Target, CD300 molecule like family member g (the sequence may be one domain of it): MQLLVLLWGCLLLPGYEALEGPKEISGFEGDTVSLQCIYREELRDHRKYWCRKGGILFARCSGTIYAGEEGQETTEGRVSIRDSRQELSLIVTLWNLTLQDAGKYWCGVEKRGPDESLLISLFVFPGNKYLSFPRLGPVAAEGRGRGGGA

Binder, starting design: EEELIEFEKGNFRVTIYVAREEEDGKKYIVFAIKIYDKKTNVLFMAYGKEDSEEALEKALRRVEEEAKKISPELAAIAAIVAAKIRAWVRANQ

Structure prediction before any mutation:
């Protein structure tokens, strides 16, 4: 645990947190969540991405999905990404959350040097699949009695 | 002064950025190492902003040590990367 590459700071990669957006997002199992990462005008034509932060010591960007051209939506698995260059906004949608999706992620912009990015923490809470959607009569949907009572 | 070095080795695409930068009158050596594994689609990254050659050397050794913990292939690439950064720094004093 511990290889923090930099001298005394805990600079995580990408260490240049220059994009703006939510630092924390959350949802329940099964939810779909979307977020925006705002980048500066000079980065308009640079390639943008979303990935899961992994690794403890050597920073890892896994499951990387790259945005396409203006307005083009790219989907891989349960993640969609679109770069709205007119609005300087990278839009990321996470579909059908699972508890295993919880963790840290980057939205980032490729540069010649260190990328510019935003680190985002995703929290996912257990869902109550007996409370939503086209089920008949939620009898006391306070949840706790549904399964437990017998 | 700055340099961008790109190469491939095995399944990896490697990008090295190294530069001397100044911020508020203080000089730094900045590097960005990006190693993309085409086989697994994992991107490994290490960035540094060091205020001395001694700090840079410590940072490069840590990068090499961490790469060894991951795989022999990544260790070999990290050694090449560190050598290229060291050579650039010597050439651009």
């Amino acid at each position: 645990m511990q290889l923090l590459v930099l001298l005394w700071g805990c600079l995580l990669l990408p260490g240049y947190e220059a994009l703006e957006g939510p630092k924390e997002i959350s949802g329940f199992e099964g939810d779909t969540v979307s977020l925006q990462c705002i980048y500066r005008e000079e980065l308009r034509d640079h390639r943008k991405y979303w990935c899961r932060k992994g690794g403890i010591l050597f920073a890892r960007c896994s499951g990387t999905i790259y945005a396409g051209e203006e307005g083009q939506e790219t989907t891989e698995g349960r993640v969609s990404i679109r770069d709205s260059r007119q609005e300087l906004s990278l839009i990321v949608t996470l579909w059908n959350l699972t508890l295993q999706d919880a963790g840290k992620y980057w939205c980032g912009v490729e540069k010649r040097g260190p990328d510019e990015s935003l680190l985002i923490s995703l929290f996912v809470f257990p869902g109550n699949k007996y409370l939503s959607f086209p089920r008949l009569g939620p009898v006391a949907a306070e949840g706790r009695g549904r399964g437990g009572g017998a | 002064e700055e340099e961008l070095i790109e190469f491939e080795k095995g399944n990896f695409r490697v990008t090295i950025y190294v530069a001397r930068e100044e911020e508020d009158g203080k000089k730094y050596i900045v590097f960005a190492i990006k190693i993309y594994d085409k086989k697994t689609n994992v991107l490994f990254m290490a960035y540094g902003k060091e205020d001395s050659e001694e700090a840079l050397e410590k940072a490069l050794r840590r990068v090499e040590e961490e790469a060894k913990k991951i795989s022999p292939e990544l260790a070999a690439i990290a050694a090449i990367v560190a050598a290229k950064i060291r050579a650039w720094v010597r050439a651009n004093q």

The binding labels on this page come from scoring the interfaces of predicted structures, so poses, contacts and outcomes alike are computed, not measured.

## Mutant 1: p.Tyr17His, p.Tyr47Phe

The template here is the starting design. Its Tyr17, on strand 2, packs against the target's Arg112, Gly113 and Pro114. Its Tyr47, on strand 4, lies against the target's Leu13, Pro14 and Pro114, and its side chain hydrogen-bonds to the backbone of Asp115. This mutant replaces both tyrosines.

The mutant is inferior by the score, and the template stays. The pose shifts. His17 gains a hydrogen bond to the backbone of Arg112 but no longer reaches Pro114. Phe47 keeps a broad apolar contact and pairs backbone to backbone with Leu13, yet the bond to Asp115 is gone. Phenylalanine has no hydroxyl to replace it, which may contribute, though the two substitutions cannot be separated.

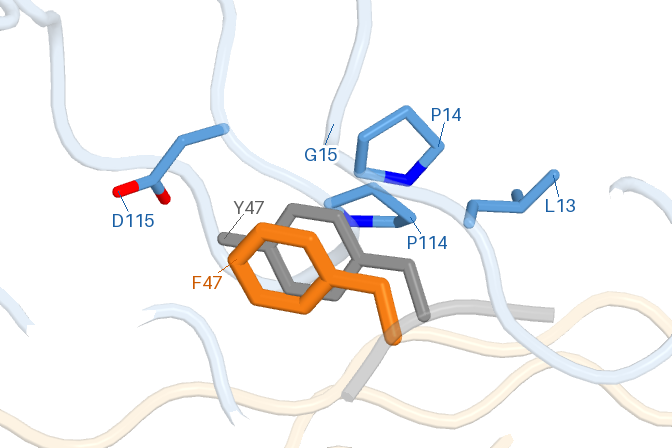
Close-up of p.Tyr47Phe, with the old side chain in gray, the new one in orange and the target's Leu13, Pro14, Gly15, Pro114 and Asp115 in blue. These views use one predicted model apiece and draw its polar contacts as dashes; some don't hold up in repeat predictions, and the text doesn't count them.

## Mutant 2: p.Tyr17Phe

Only position 17 changes. The tyrosine on strand 2 again starts out packed on the target's Arg112, Gly113 and Pro114, and the substitution removes just its hydroxyl.

In silico, mutant and template are about level, so the template is kept. Phe17 still packs on Arg112 and Gly113, while the contact with Pro114 drops out as the pose shifts. The likely reading is that the aromatic ring matters more here than the hydroxyl, which makes no hydrogen bond to the target in the template.

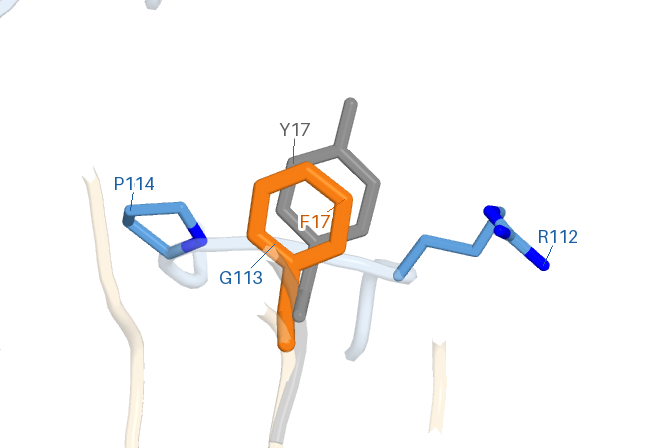
Close-up of p.Tyr17Phe beside the target's Arg112, Gly113 and Pro114.

## Mutant 3: p.Ile35Arg, p.Ala55Ser

Ile35 sits on strand 3 and only grazes the target's Phe58. Ala55, on helix 1, has no lasting contact with the target. The mutant puts a long, charged arginine at the first position and a small, polar serine at the second.

This mutant strongly underperforms the template in silico and is dropped. The prediction no longer settles on a reliable placement, so there are no new contacts to interpret. Arginine is much larger than isoleucine and carries a charge, which may be poorly tolerated at position 35, but the pair was only tried together.

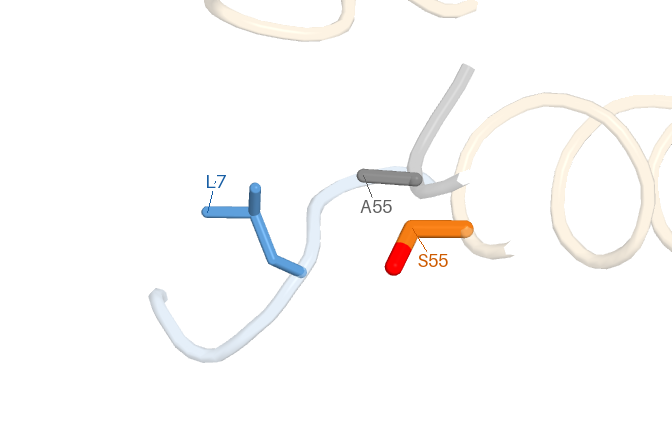
Close-up of p.Ala55Ser, laid onto the earlier design's pose, near the target's Leu7.

## Mutant 4: p.Ala32Ser, p.Met45Glu

Ala32, on strand 3, packs on the target's Gly113 and Pro114. Met45, on strand 4, rests against Cys61 and Trp106 and pairs backbone to backbone with Ala59. Serine and glutamate take their places.

By the score the mutant is far inferior, and the template is unchanged. Once more the model offers no dependable pose. A plausible cause is the negative charge of Glu45, placed where methionine had met a cysteine and a tryptophan. Ser32 is a milder change, but its share is unknown.

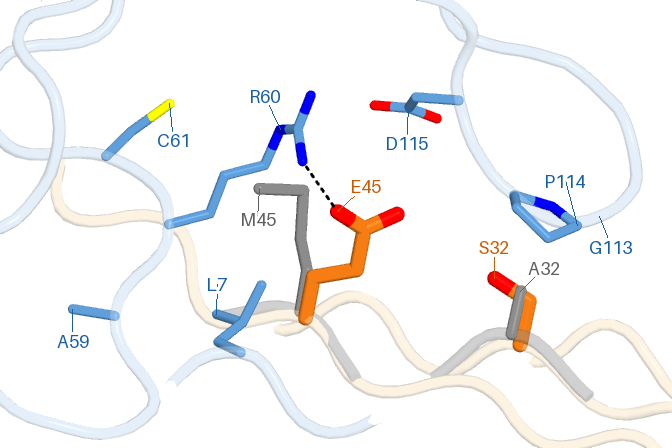
Close-up of p.Met45Glu and p.Ala32Ser, with the target's Leu7, Ala59, Arg60, Cys61, Gly113, Pro114 and Asp115.

## Mutant 5: p.Phe44Tyr, p.Tyr47Ile

Both substitutions fall on strand 4. Phe44 packs on the target's Phe58 and Arg60. Tyr47 touches Leu13, Pro14 and Pro114 and hydrogen-bonds to the backbone of Asp115.

The mutant underperforms in silico, leaving the template in place. Tyr44 holds the same two contacts as the phenylalanine did. Ile47 packs on Gly15, Tyr16 and Pro114 instead, and the bond to Asp115 disappears. As the pose shifts, Lys34 also loses its hydrogen bond to the backbone of Gly113. Isoleucine is apolar and cannot restore the lost bond, a probable part of the cost.

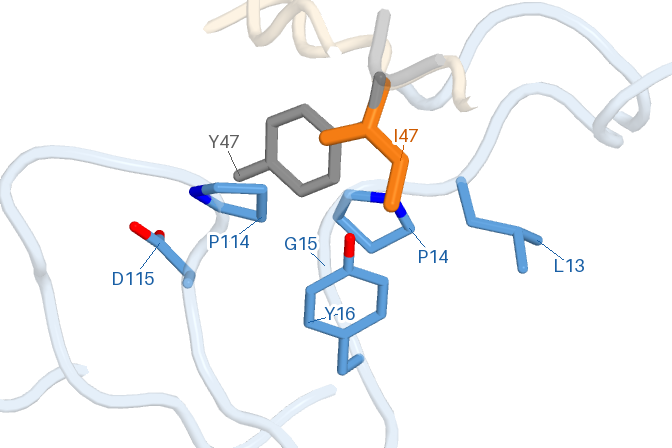
Close-up of p.Tyr47Ile with the target's Leu13, Pro14, Gly15, Tyr16, Pro114 and Asp115.

## Mutant 6: p.Met45Leu, p.Glu66Arg

Met45 pairs with the target's Ala59 through the backbone and packs on Cys61 and Trp106. Glu66, on helix 1, packs on Leu57 and Phe58. The mutant shortens the first side chain and reverses the charge of the second.

There is no real difference by the score, and the template carries on. Leu45 keeps the backbone pairing but loses its side-chain packing. Arg66 stays against Leu57 and Phe58 and adds a hydrogen bond to the backbone of Leu57. A loss at one position may offset a gain at the other, but the contacts alone cannot show this.

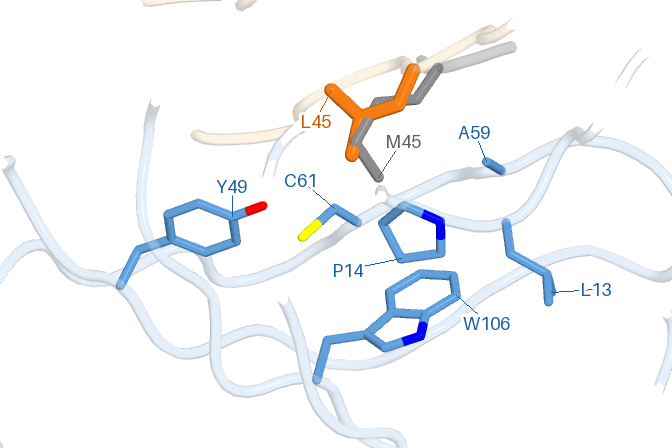
Close-up of p.Met45Leu with the target's Leu13, Pro14, Tyr49, Ala59, Cys61 and Trp106.

## Mutant 7: p.Asn41Lys, p.Lys58Arg

Asn41, on strand 4, comes only marginally close to the target's Cys61, Gly63 and Thr64. Lys58, on helix 1, has no steady contact. One substitution introduces a positive charge, and the other keeps one.

The mutant outperforms the template in silico and becomes the new template. Lys41 forms a salt bridge with the target's Glu76, and its backbone now hydrogen-bonds with Gly63 and Thr64. Arg58 still has no steady contact. The opposite charges of Lys41 and Glu76 offer a likely explanation, although the pose shifts and Arg58 was not tested separately.

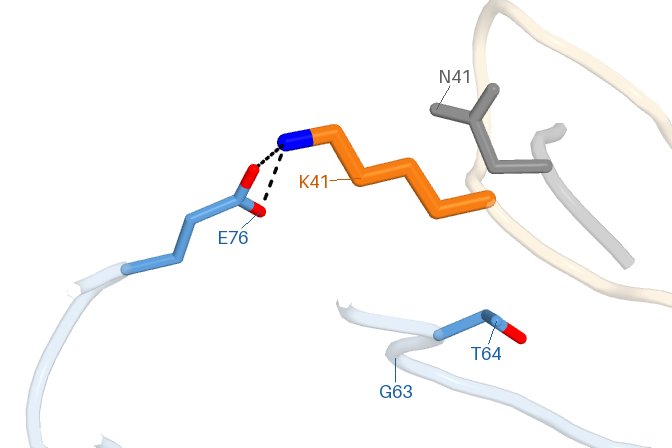
Close-up of p.Asn41Lys with the target's Gly63, Thr64 and Glu76.

## Mutant 8: p.Val63Ile

Val63 lies on helix 1, at the fringe of the target's Phe58. Isoleucine is a slightly larger side chain of the same apolar kind.

Template and mutant score about the same, so the template remains. Ile63 makes the same marginal contact with Phe58. Elsewhere, the binder's Glu50 picks up packing on Cys10. The extra bulk apparently finds little new surface to cover.

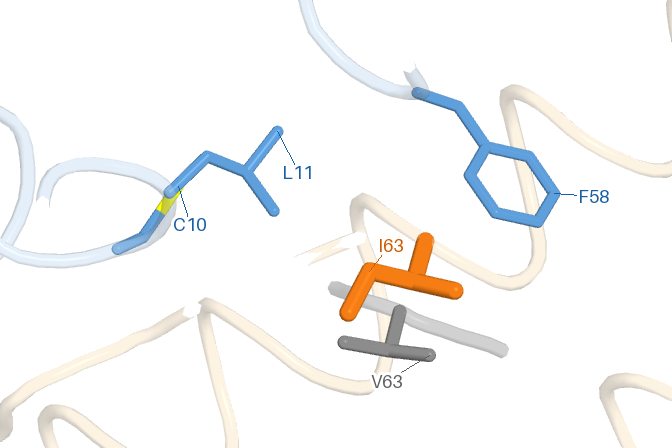
Close-up of p.Val63Ile with the target's Cys10, Leu11 and Phe58.

## Mutant 9: p.Tyr17Gln, p.Arg58Trp

In the current template, Tyr17 packs on the target's Arg112 and Gly113, while Arg58 has no steady contact. Glutamine replaces the tyrosine, and a large aromatic tryptophan replaces the arginine.

The mutant is inferior by a wide margin in the score, and the template stands. No reliable pose emerges. Gln17 lacks the aromatic ring that Phe17 had preserved, which may be one cause. Trp58 could equally be at fault, and the prediction does not distinguish them.

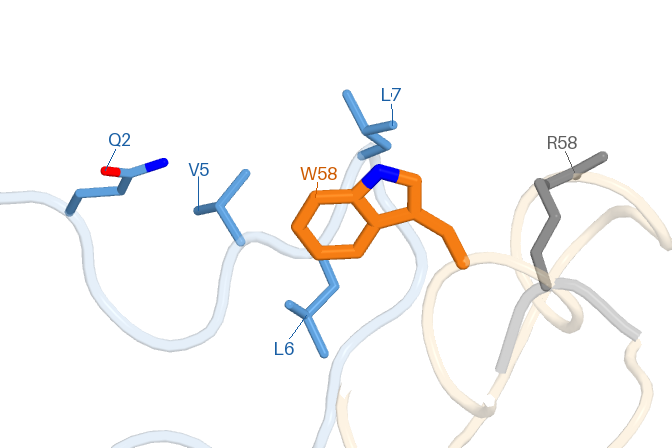
Close-up of p.Arg58Trp with the target's Gln2, Val5, Leu6 and Leu7.

## Mutant 10: p.Val42Glu, p.Met45Phe

Val42, on strand 4, packs on the target's Arg60 and Ser62. Met45 pairs with Ala59 through the backbone and packs on Ala59, Cys61 and Trp106. The substitutions bring in a negative charge and an aromatic ring.

In silico this mutant underperforms, and it is not carried forward. Glu42 does form a salt bridge with Arg60. Phe45 gains Pro14 but gives up Trp106, and Lys34 loses its hydrogen bonds to the backbones of Lys111 and Gly113. Those losses may outweigh the new salt bridge, but which substitution causes them is unclear.

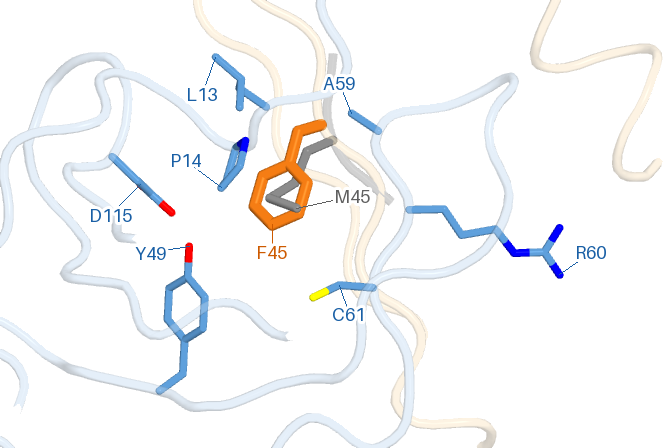
Close-up of p.Met45Phe with the target's Leu13, Pro14, Tyr49, Ala59, Arg60, Cys61 and Asp115.

## Mutant 11: p.Glu2Arg, p.Tyr47Phe

Glu2, on strand 1, forms a salt bridge with the target's Arg112. Tyr47 packs on Leu13, Pro14 and Pro114 and hydrogen-bonds to the backbone of Asp115. The mutant reverses the charge at position 2 and removes the hydroxyl at position 47.

By the score, the mutant is inferior, so the template holds. Arg2 has no steady contact, and neighboring Leu4 loses its packing on Arg112. Phe47 gains backbone pairing with Leu13 and keeps its apolar contacts, without the bond to Asp115. Like charges at Arg2 and Arg112 would be expected to repel, but the loss at position 47 is mixed in.

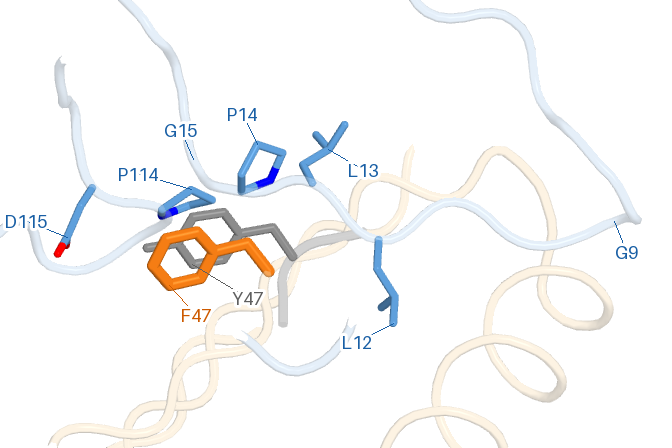
Close-up of p.Tyr47Phe in this mutant, with the target's Gly9, Leu12, Leu13, Pro14, Gly15, Pro114 and Asp115.

## Mutant 12: p.Gly48Ala, p.Lys49Val

Gly48 and Lys49 are neighbors on strand 4, and neither has a steady contact with the target. Alanine adds a little bulk, and valine swaps a charged side chain for a compact apolar one.

The mutant falls far below the template in silico and is discarded. Ala48 just brushes the target's Leu4, Val5 and Leu6, and Val49 finds nothing steady. The pose shifts, and Lys41 loses both its salt bridge with Glu76 and its backbone pairing with Thr64. Losing that charge pairing may explain part of the drop, but the contacts do not show which substitution triggers it.

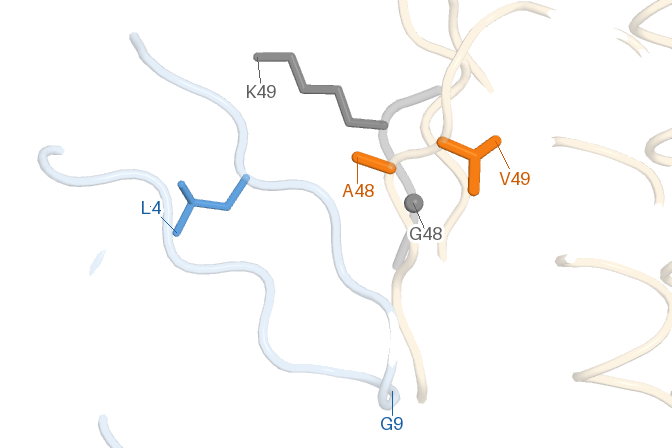
Close-up of p.Gly48Ala and p.Lys49Val with the target's Leu4 and Gly9.

## Mutant 13: p.Leu4Tyr

Leu4, on strand 1, packs on the target's Arg112. Tyrosine brings a larger, aromatic side chain to the same place.

The mutant is superior by the score and is the template from here on. Tyr4 still packs on Arg112. Around it, Glu6 forms a salt bridge with the target's Arg47, and Arg13 packs on Arg47 and hydrogen-bonds to Tyr66. An aromatic ring is well suited to lying against a positively charged arginine, a probable benefit, though the contacts gained nearby may matter as much.

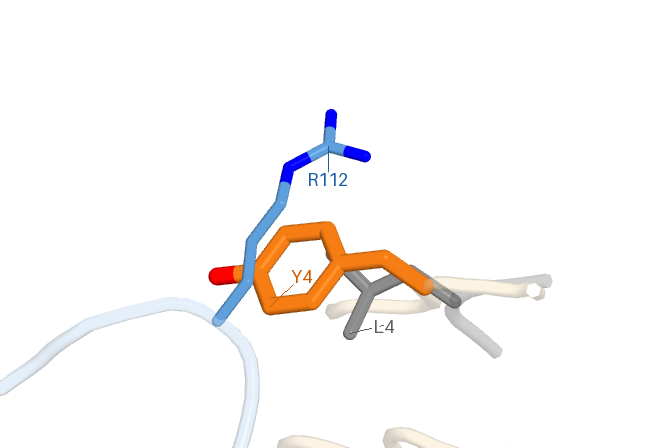
Close-up of p.Leu4Tyr with the target's Arg112.

## Mutant 14: p.Val42Leu, p.Glu50Ala

Val42 packs on the target's Arg60 and Ser62. Glu50, also on strand 4, skims past Trp8, Gly9, Cys10 and Leu11. The first substitution lengthens an apolar side chain, and the second removes a charged one.

This mutant outperforms the template in silico and replaces it. Leu42 packs on Arg60 alone, while Ala50 settles on Cys10. Next to it, Lys49 and Asp51 form backbone pairings with Leu11 and Gly9. Taking a charge away from a mostly apolar stretch of the target may help, but the contribution of Leu42 is not isolated.

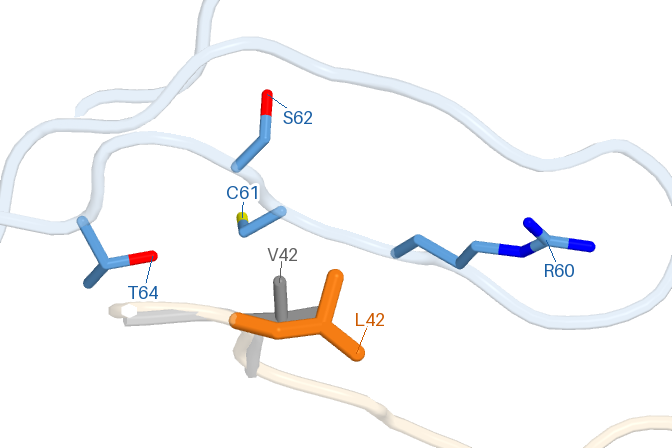
Close-up of p.Val42Leu with the target's Arg60, Cys61, Ser62 and Thr64.

## Mutant 15: p.Arg62Lys

Arg62, on helix 1, packs on the target's Leu7, Leu57 and Phe58. Lysine keeps the positive charge on a different side chain.

The score barely distinguishes the two, and the template is retained. Lys62 packs on the same three residues. With both charge and contacts preserved, an even result is unsurprising.

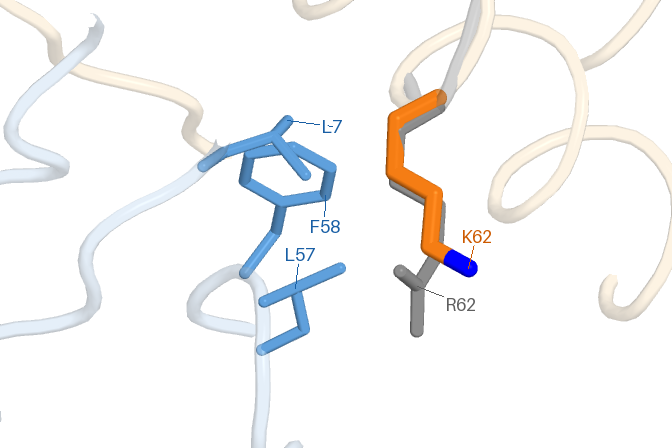
Close-up of p.Arg62Lys with the target's Leu7, Leu57 and Phe58.

## Mutant 16: p.Met45Trp, p.Tyr47Ser

Met45 pairs with the target's Ala59 through the backbone and packs on Ala59 and Trp106. Tyr47 now pairs with Leu13, packs on Leu13, Pro14, Gly15 and Pro114, and hydrogen-bonds to Asp115. The mutant enlarges the first side chain and cuts the second down to serine.

It is inferior by the score, and the template is kept. Trp45 adds packing on Pro14 and a side-chain hydrogen bond to the backbone of Ala59. Ser47 keeps the pairing with Leu13 but packs only on Pro114 and loses Asp115. Serine is too small to cover the surface tyrosine did, a likely cost, though Trp45 may also contribute.

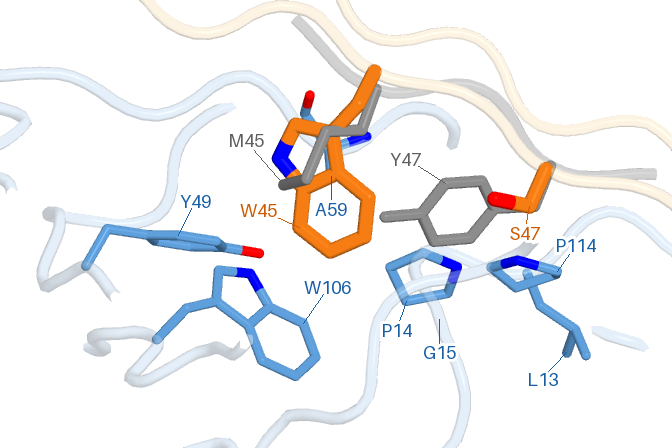
Close-up of p.Tyr47Ser and p.Met45Trp with the target's Leu13, Pro14, Gly15, Tyr49, Ala59, Trp106 and Pro114.

## Best design

The best design is Mutant 14. It carries p.Leu4Tyr, p.Asn41Lys, p.Val42Leu, p.Glu50Ala and p.Lys58Arg, and it is far superior to the starting design by the score.

Binder, final design: EEEYIEFEKGNFRVTIYVAREEEDGKKYIVFAIKIYDKKTKLLFMAYGKADSEEALERALRRVEEEAKKISPELAAIAAIVAAKIRAWVRANQ

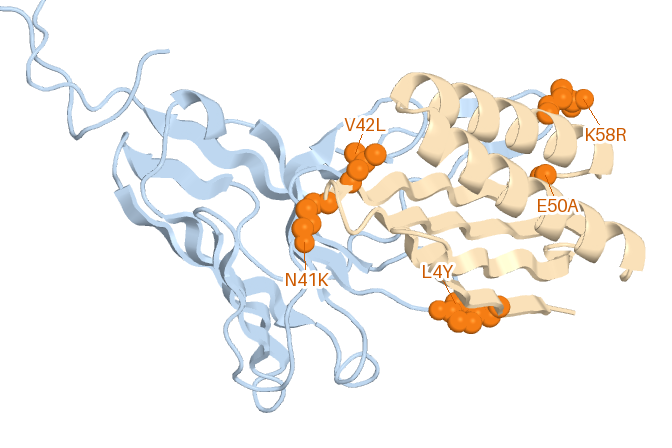
The whole final complex, with the target in pale blue, the binder in pale orange and the side chains that differ from the starting design as orange spheres.

## What this target wants from a binder

The predictions favor a binder whose strand 4 runs along the target, with strands 1 to 3 and helix 1 adding contacts around it. Position 47 favors tyrosine, which combines a broad surface with a hydrogen bond to Asp115. Phenylalanine, isoleucine and serine all came with lower scores, though always alongside another substitution. Position 45 favors a medium-sized apolar residue: methionine stays, leucine is tolerated in a pair, and glutamate, phenylalanine and tryptophan each appeared in weaker pairs.

Around the target's Arg112, the predictions favor an aromatic residue at position 4, an aromatic ring at 17 and, less certainly, a negative charge at 2. Lysine at 41 suits Glu76, and a small, uncharged residue at 50 seems to suit the stretch around Cys10. On helix 1, conservative changes at 62 and 63 make little difference.

The predictions advise against introducing charge at positions 35 and 45, and against altering Gly48 and Lys49 together. A new contact is no guarantee either: Glu42 gains a salt bridge in a mutant that still scores lower.